# Minibinder variants against glutaredoxin-related protein

Target, glutaredoxin-related protein: MIKIYGMRTCPDCTFVDEQVVNDSRFEVIDIGEHVRNLKAFLKLRDNNPVFDDAKRHGYAGIPCFVLEDGRVTLSPEEVGLQSRDEKAPSCRLDGKGC

Starting binder: SAQEQREILESLDDMEELAAEVKRKVAGYPPVFERPDRRRRQFLRDAAEIRRIARDEGNVPAAQRALRRLLREFLRMFMAGLIALDEAD

Computed backbone of the complex, before any changes:
Amino acid sequence: MIKIYGMRTCPDCTFVDEQVVNDSRFEVIDIGEHVRNLKAFLKLRDNNPVFDDAKRHGYAGIPCFVLEDGRVTLSPEEVGLQSRDEKAPSCRLDGKGC
Amino acid sequence: SAQEQREILESLDDMEELAAEVKRKVAGYPPVFERPDRRRRQFLRDAAEIRRIARDEGNVPAAQRALRRLLREFLRMFMAGLIALDEAD
Repeated sequence: MIKIYGMRTCPDCTFVDEQVVNDSRFEVIDIGEHVRNLKAFLKLRDNNPVFDDAKRHGYAGIPCFVLEDGRVTLSPEEVGLQSRDEKAPSCRLDGKGC
Repeated sequence: SAQEQREILESLDDMEELAAEVKRKVAGYPPVFERPDRRRRQFLRDAAEIRRIARDEGNVPAAQRALRRLLREFLRMFMAGLIALDEAD
């Protein structure tokens, strides 16, 4: 099962979440719903170099996809989903887009 | 239920532990946030109120709603701290 980490105030996250409604291949994990979800996401963000570009540009790094083999990607296309029409991530840690 | 109450209290303890971890990491770098003590004190007051609602009043639904709101505010504060650490290298 592919895990999707995100939060409800992130437009990129909700766009992805709508594509996986009733899709048992995916599990949506809301990092704002329980602190254990936030802790799991922060561990991913601290230990995977795929987040380096997001950190450099001040983005949260969501939505985040964890494949069954443990590989981590920030690209919806790598898991067969589509990105929101904007080309840049919407969820900045300075409060813009979230 | 008593289990739901325990989960609320454990969640508050976990968030305080995460906040302490960020504070320890930031102590090695120049401060980049204008008023971290004000936001931390507000977080602690909100956490204490949620404990009171859950434990003393036994109003689990209200405590859960307040906890979810607190977690979202904590997320903004904690992630802002992570940006400061990333930039400071």

All structures and effects on binding described here were computed, and none was tested experimentally.

## 1. Leu75Ala

Leu75, in binder helix 3, had no assignable contacts because the starting design could not be placed reliably on the target. Leu75Ala was predicted to improve binding and became the running best. Ala75 only grazed target Ile31, Gly32 and Leu38, suggesting a space too tight for leucine.

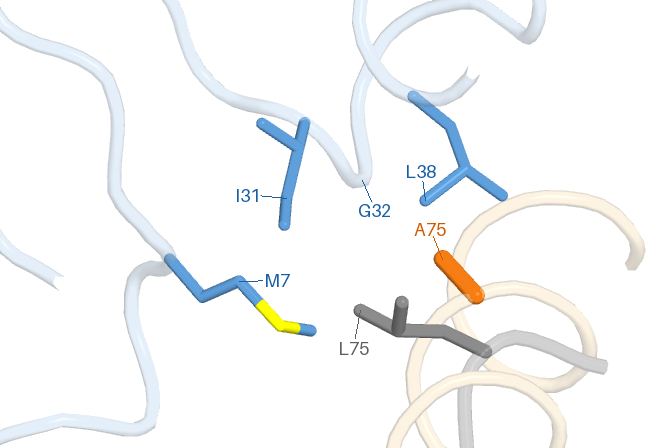
Leu75Ala, with the old side chain in gray, the new one in orange, and target Met7, Ile31, Gly32 and Leu38 in blue. Throughout, dashed lines are the polar contacts of just the one model drawn; only those that persist from model to model count as bonds in the text.

## 2. Ser11Gln

Ser11, in binder helix 1, hydrogen-bonded to target His34. The binder bearing Ser11Gln was expected to stick about as well as the running best, which stayed unchanged. Gln11 kept the bond and also lay against His34. Elsewhere, binder Arg68 gained a salt bridge to target Glu33 while binder Glu87 lost one to target Arg92, possibly an even trade.

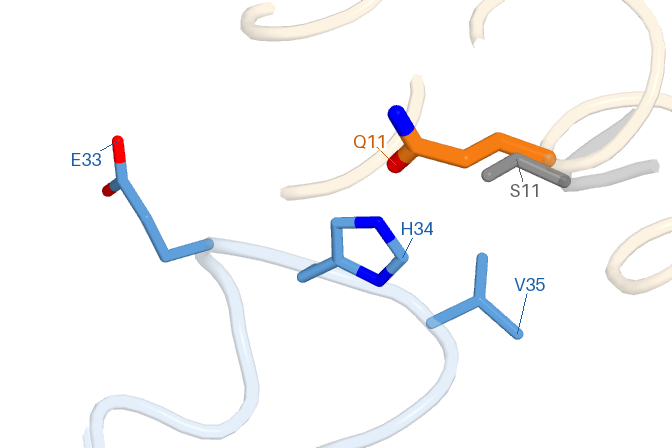
Ser11Gln beside target Glu33, His34 and Val35.

## 3. Glu87Gln

Glu87, in binder helix 3, rested against target Gly58 and formed a salt bridge with Arg92. Under Glu87Gln, the modelled interaction was favoured, and the mutation was kept. Gln87 held on to Gly58 but exchanged the salt bridge for hydrogen bonds to the backbone of target Lys55 and Arg56. An amide can donate hydrogen bonds to backbone carbonyls whereas a carboxylate cannot, which probably explained the gain.

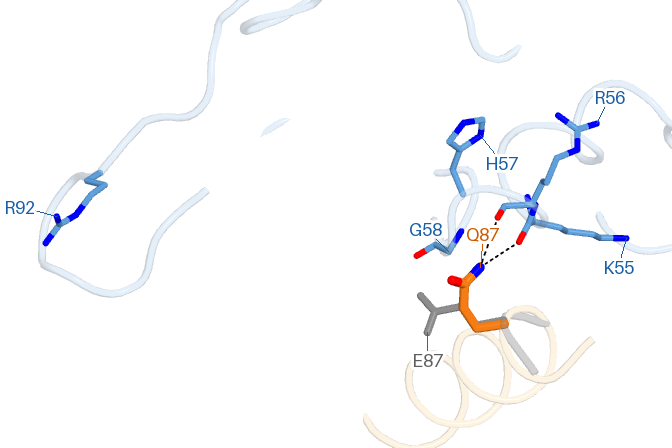
Glu87Gln with target Lys55, Arg56, Gly58 and Arg92.

## 4. Asp86Glu

Asp86, in binder helix 3, formed a salt bridge with target Arg45 and leaned on Lys55. With Asp86Glu, the binder was predicted to bind much as before, so aspartate stayed. Glu86 made the same contacts, suggesting that the site could accommodate a longer acidic side chain. Binder Asp14 lost its salt bridge to target Lys39, and binder Leu71 its contact with target Val35, at no evident cost.

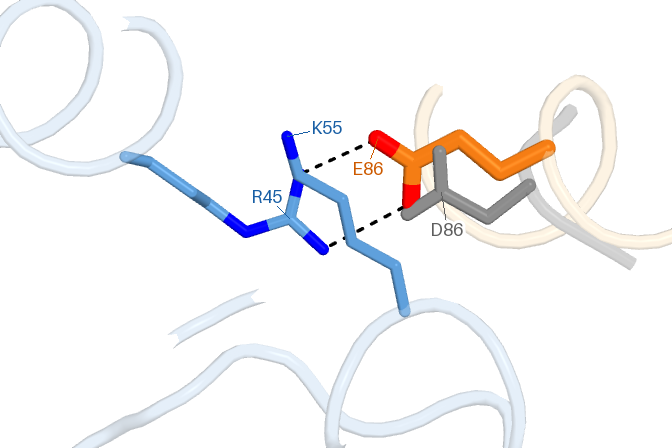
Asp86Glu with target Arg45 and Lys55.

## 5. Met15Gly

Met15, in binder helix 1, packed against target Val35. Met15Gly severely impaired predicted binding and was set aside. The variant had no reliable bound arrangement. Glycine removes the hydrophobic side chain and tends to loosen helices, and either effect could have been responsible.

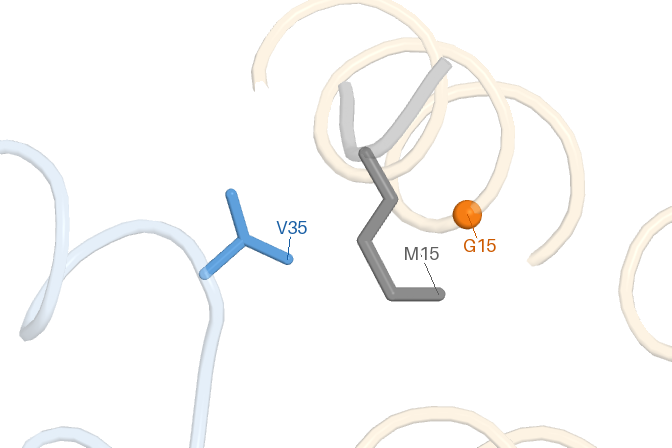
Met15Gly laid onto the earlier design's pose, beside target Val35.

## 6. Asp86Asn

This mutation neutralised binder Asp86, the partner of target Arg45 and Lys55. The binder bearing Asp86Asn was computed to stick far worse than the running best and was dropped. It could no longer be positioned with confidence. Since asparagine is close to aspartate in size, and glutamate had been tolerated, the negative charge facing Arg45 seemed to be what mattered.

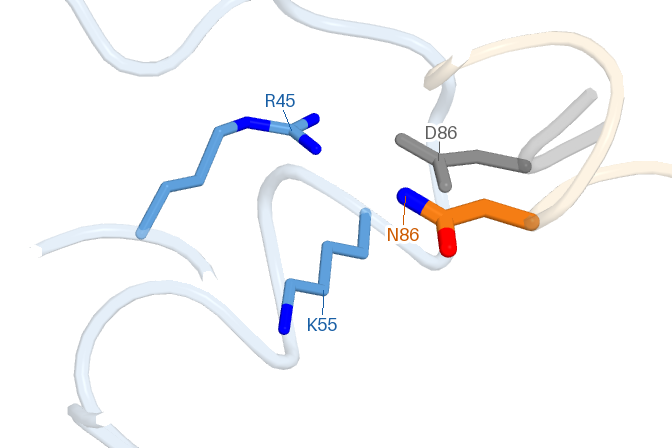
Asp86Asn with target Arg45 and Lys55.

## 7. Gln87Ile

Binder Gln87 hydrogen-bonded to the backbone of target Lys55 and Arg56 and touched Gly58. Under Gln87Ile, the predicted interaction was disfavoured, so glutamine stayed. Ile87 packed against target Gly58 and Leu93, while binder Arg76 gained contact with target Met7 and a hydrogen bond to the Cys98 backbone. These additions apparently could not replace the amide's hydrogen bonds.

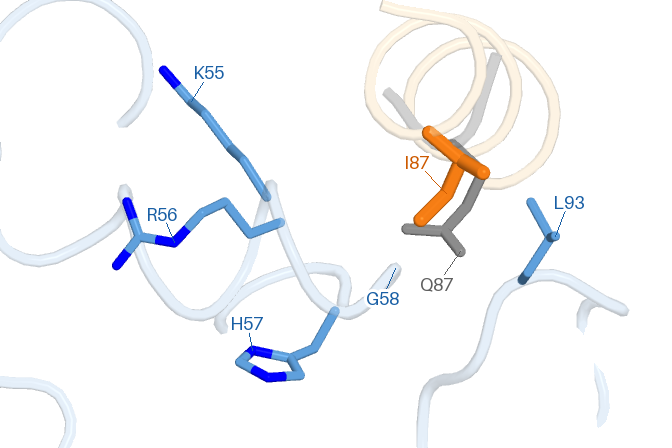
Gln87Ile with target Lys55, Arg56, Gly58 and Leu93.

## 8. Leu71Met

Leu71, in binder helix 3, lay against target His34 and Val35. With Leu71Met, the binder was expected to bind far more avidly, and it became the running best. Met71 kept both contacts and also reached target Leu38. Its longer, unbranched side chain probably fitted this hydrophobic patch more closely.

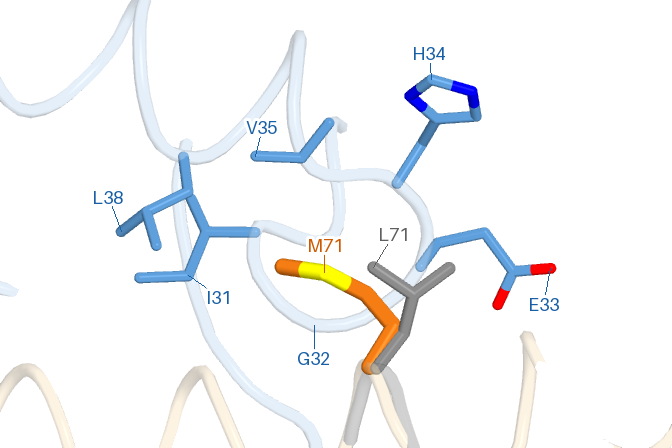
Leu71Met with target His34, Val35, Leu38 and their neighbours.

## 9. Arg76Pro

Arg76, in binder helix 3, only brushed target Met7 and Thr9. Arg76Pro impaired modelled binding and was not kept. Pro76 and binder Met79 both settled against target Met7, and binder Asp14 against target Lys39. The added contacts did not explain the decline; proline may have strained the helix in this particular sequence.

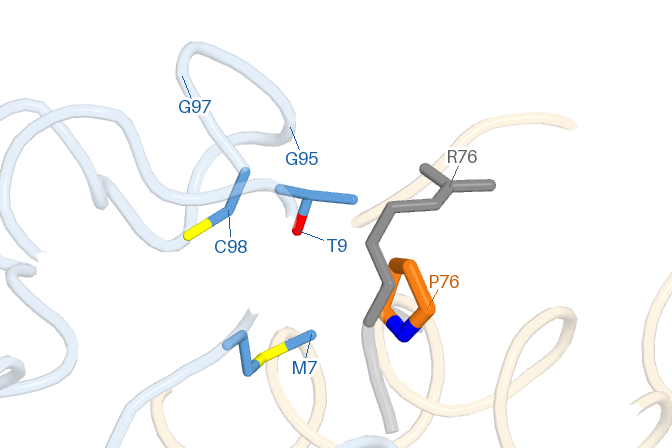
Arg76Pro with target Met7, Thr9, Gly95, Gly97 and Cys98.

## 10. Phe78Ile

Phe78, in binder helix 3, contacted target Leu38 and Leu42. The binder bearing Phe78Ile was predicted to stick better than the running best and replaced it. Ile78 touched only Leu38, but binder Met79 and Leu82 now met Leu42, and binder Met71 reached target Glu33. Leu82 lost contact with target Arg45. Removing the bulky ring may have let the helix seat more snugly.

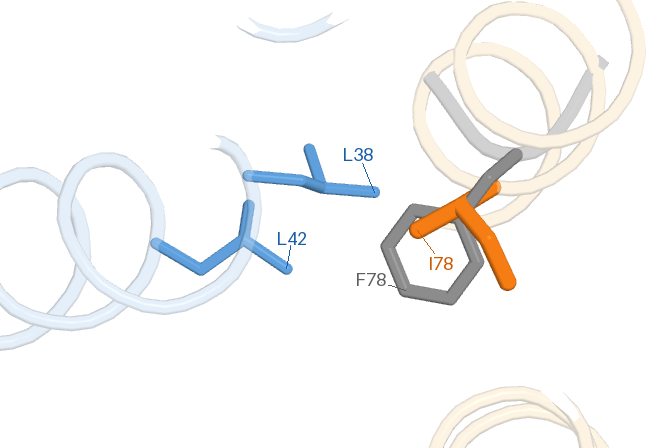
Phe78Ile with target Leu38 and Leu42.

## 11. Met79Glu

Met79, in binder helix 3, sat among target Phe41, Leu42, Arg45 and Ala60. Under Met79Glu, the computed interaction was strongly disfavoured, and methionine was retained. No dependable complex emerged. Burying a carboxylate in this largely hydrophobic pocket was probably too costly, even with Arg45 nearby.

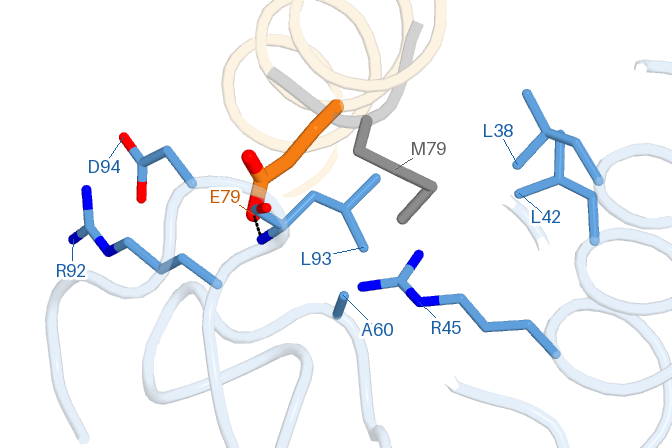
Met79Glu with target residues including Leu38, Leu42, Arg45 and Ala60.

## 12. Asp86Glu

In a binder now carrying Met71 and Ile78, Asp86 still paired with target Arg45 and touched Lys55. With Asp86Glu, predicted binding was again about the same, and aspartate stayed. Glu86 preserved both contacts, supporting the idea that charge mattered more than length here.

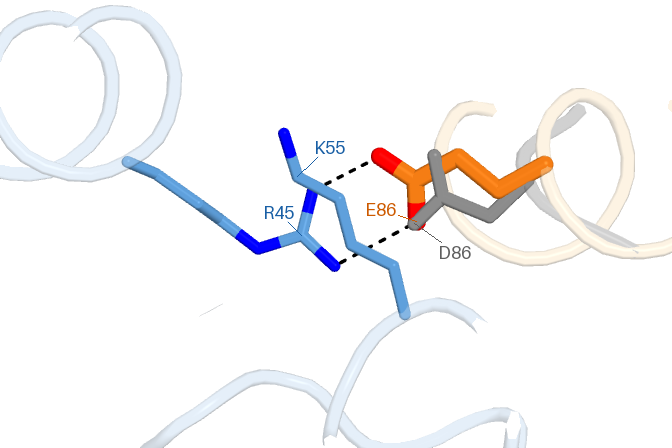
Asp86Glu beside target Arg45 and Lys55.

## 13. Arg76Pro

Binder Arg76 by now rested against target Met7. This time Arg76Pro left predicted binding essentially unmoved, and it was not adopted. Pro76 kept the Met7 contact, and binder Asp14 gained a salt bridge to target Lys39. That bridge may have offset any helix strain, so the cost of proline appeared to depend on the surrounding design.

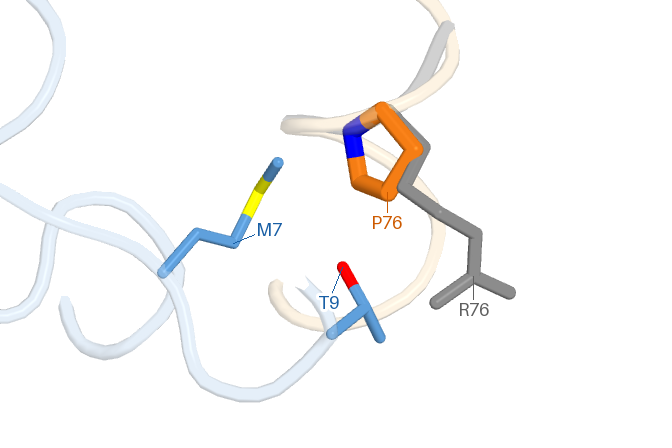
Arg76Pro with target Met7 and Thr9.

## 14. Ala75Thr

Binder Ala75 lightly touched target Met7, Ile31, Gly32 and Leu38. The binder bearing Ala75Thr was expected to stick about as well as the running best, so alanine stayed. Thr75 pressed more closely on those residues and hydrogen-bonded to the Ile31 backbone, while binder Arg76 lost contact with Met7. The site seemed to have room for threonine, though not leucine, without rewarding the tighter fit.

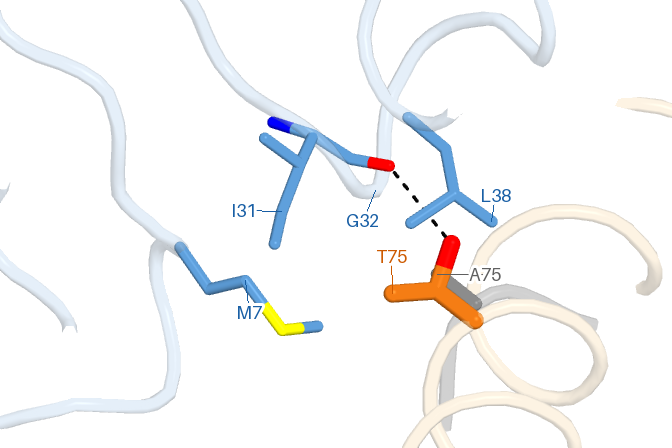
Ala75Thr with target Met7, Ile31, Gly32 and Leu38.

## 15. Pro36Phe

Pro36, in binder helix 2, made no lasting contact with the target. Under Pro36Phe, the modelled interaction was favoured, and the mutation was carried forward. Phe36 made no lasting contact either, so the interface offered no explanation. Replacing a helical proline may have steadied the binder's own fold.

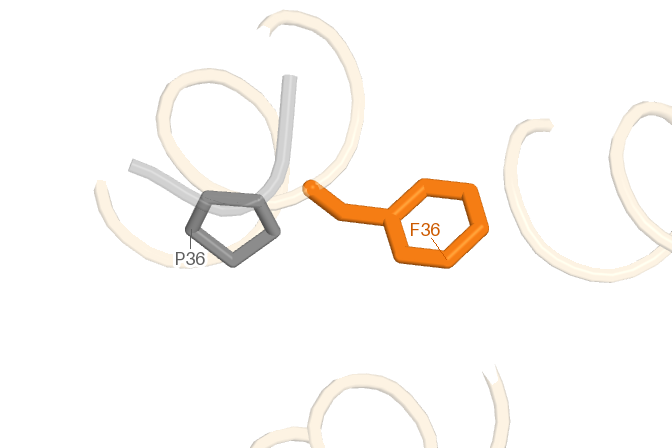
Pro36Phe, with no target residue near enough to be drawn.

## 16. Phe74Pro

Phe74, in binder helix 3, packed against target Leu38. With Phe74Pro, the binder was predicted to bind less avidly, and phenylalanine was retained. Pro74 had no persistent target contact, although binder Met79 picked up Leu38 and binder Arg76 hydrogen-bonded to the backbone of target Cys98. The missing ring, a distorted helix or both probably outweighed those gains.

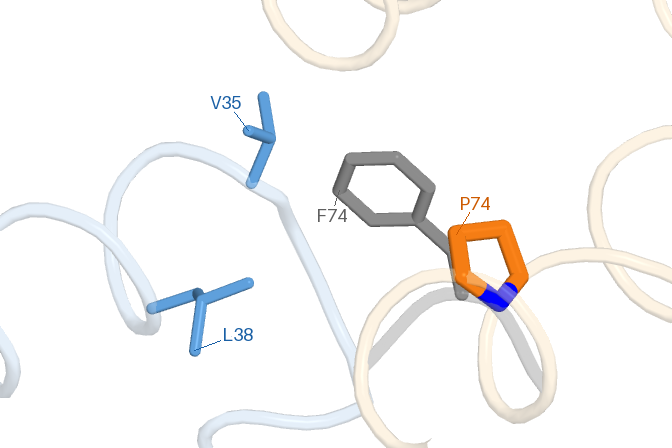
Phe74Pro with target Val35 and Leu38.

## The final design

The best design overall was variant 15, which combined Pro36Phe, Leu71Met, Leu75Ala, Phe78Ile and Glu87Gln. It was predicted to bind far better than the starting binder, through a confidently modelled interface.

Final binder: SAQEQREILESLDDMEELAAEVKRKVAGYPPVFERFDRRRRQFLRDAAEIRRIARDEGNVPAAQRALRRLMREFARMIMAGLIALDQAD

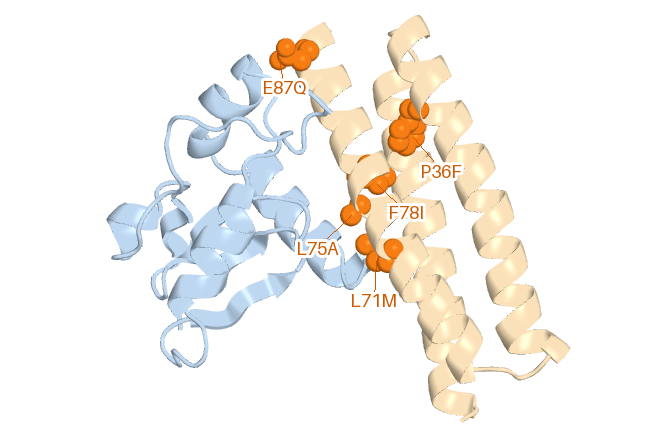
The final complex, with the target in pale blue, the binder in pale orange, and side chains that differ from the start as orange spheres.

## What this target wants from a binder

The predictions favoured hydrophobic side chains from binder helices 1 and 3 covering target Val35, Leu38, Phe41 and Leu42. On the binder, this meant methionine at 15, 71 and 79, phenylalanine at 74, isoleucine rather than phenylalanine at 78, and a small residue such as alanine or threonine at 75. Binder Leu18, Leu82 and Ile83 extended the packing but were never varied.

At the end of helix 3, the models preferred an acidic residue at binder position 86, facing target Arg45, and glutamine at 87, bonding to the backbone of target Lys55 and Arg56. Away from the interface, they favoured phenylalanine over proline at binder position 36.

The binder changes most worth avoiding, by predicted cost, were glycine at 15, glutamate at 79 and loss of the charge at 86. Isoleucine at 87 and proline at 74 were also disfavoured, and proline at 76 was neutral at best.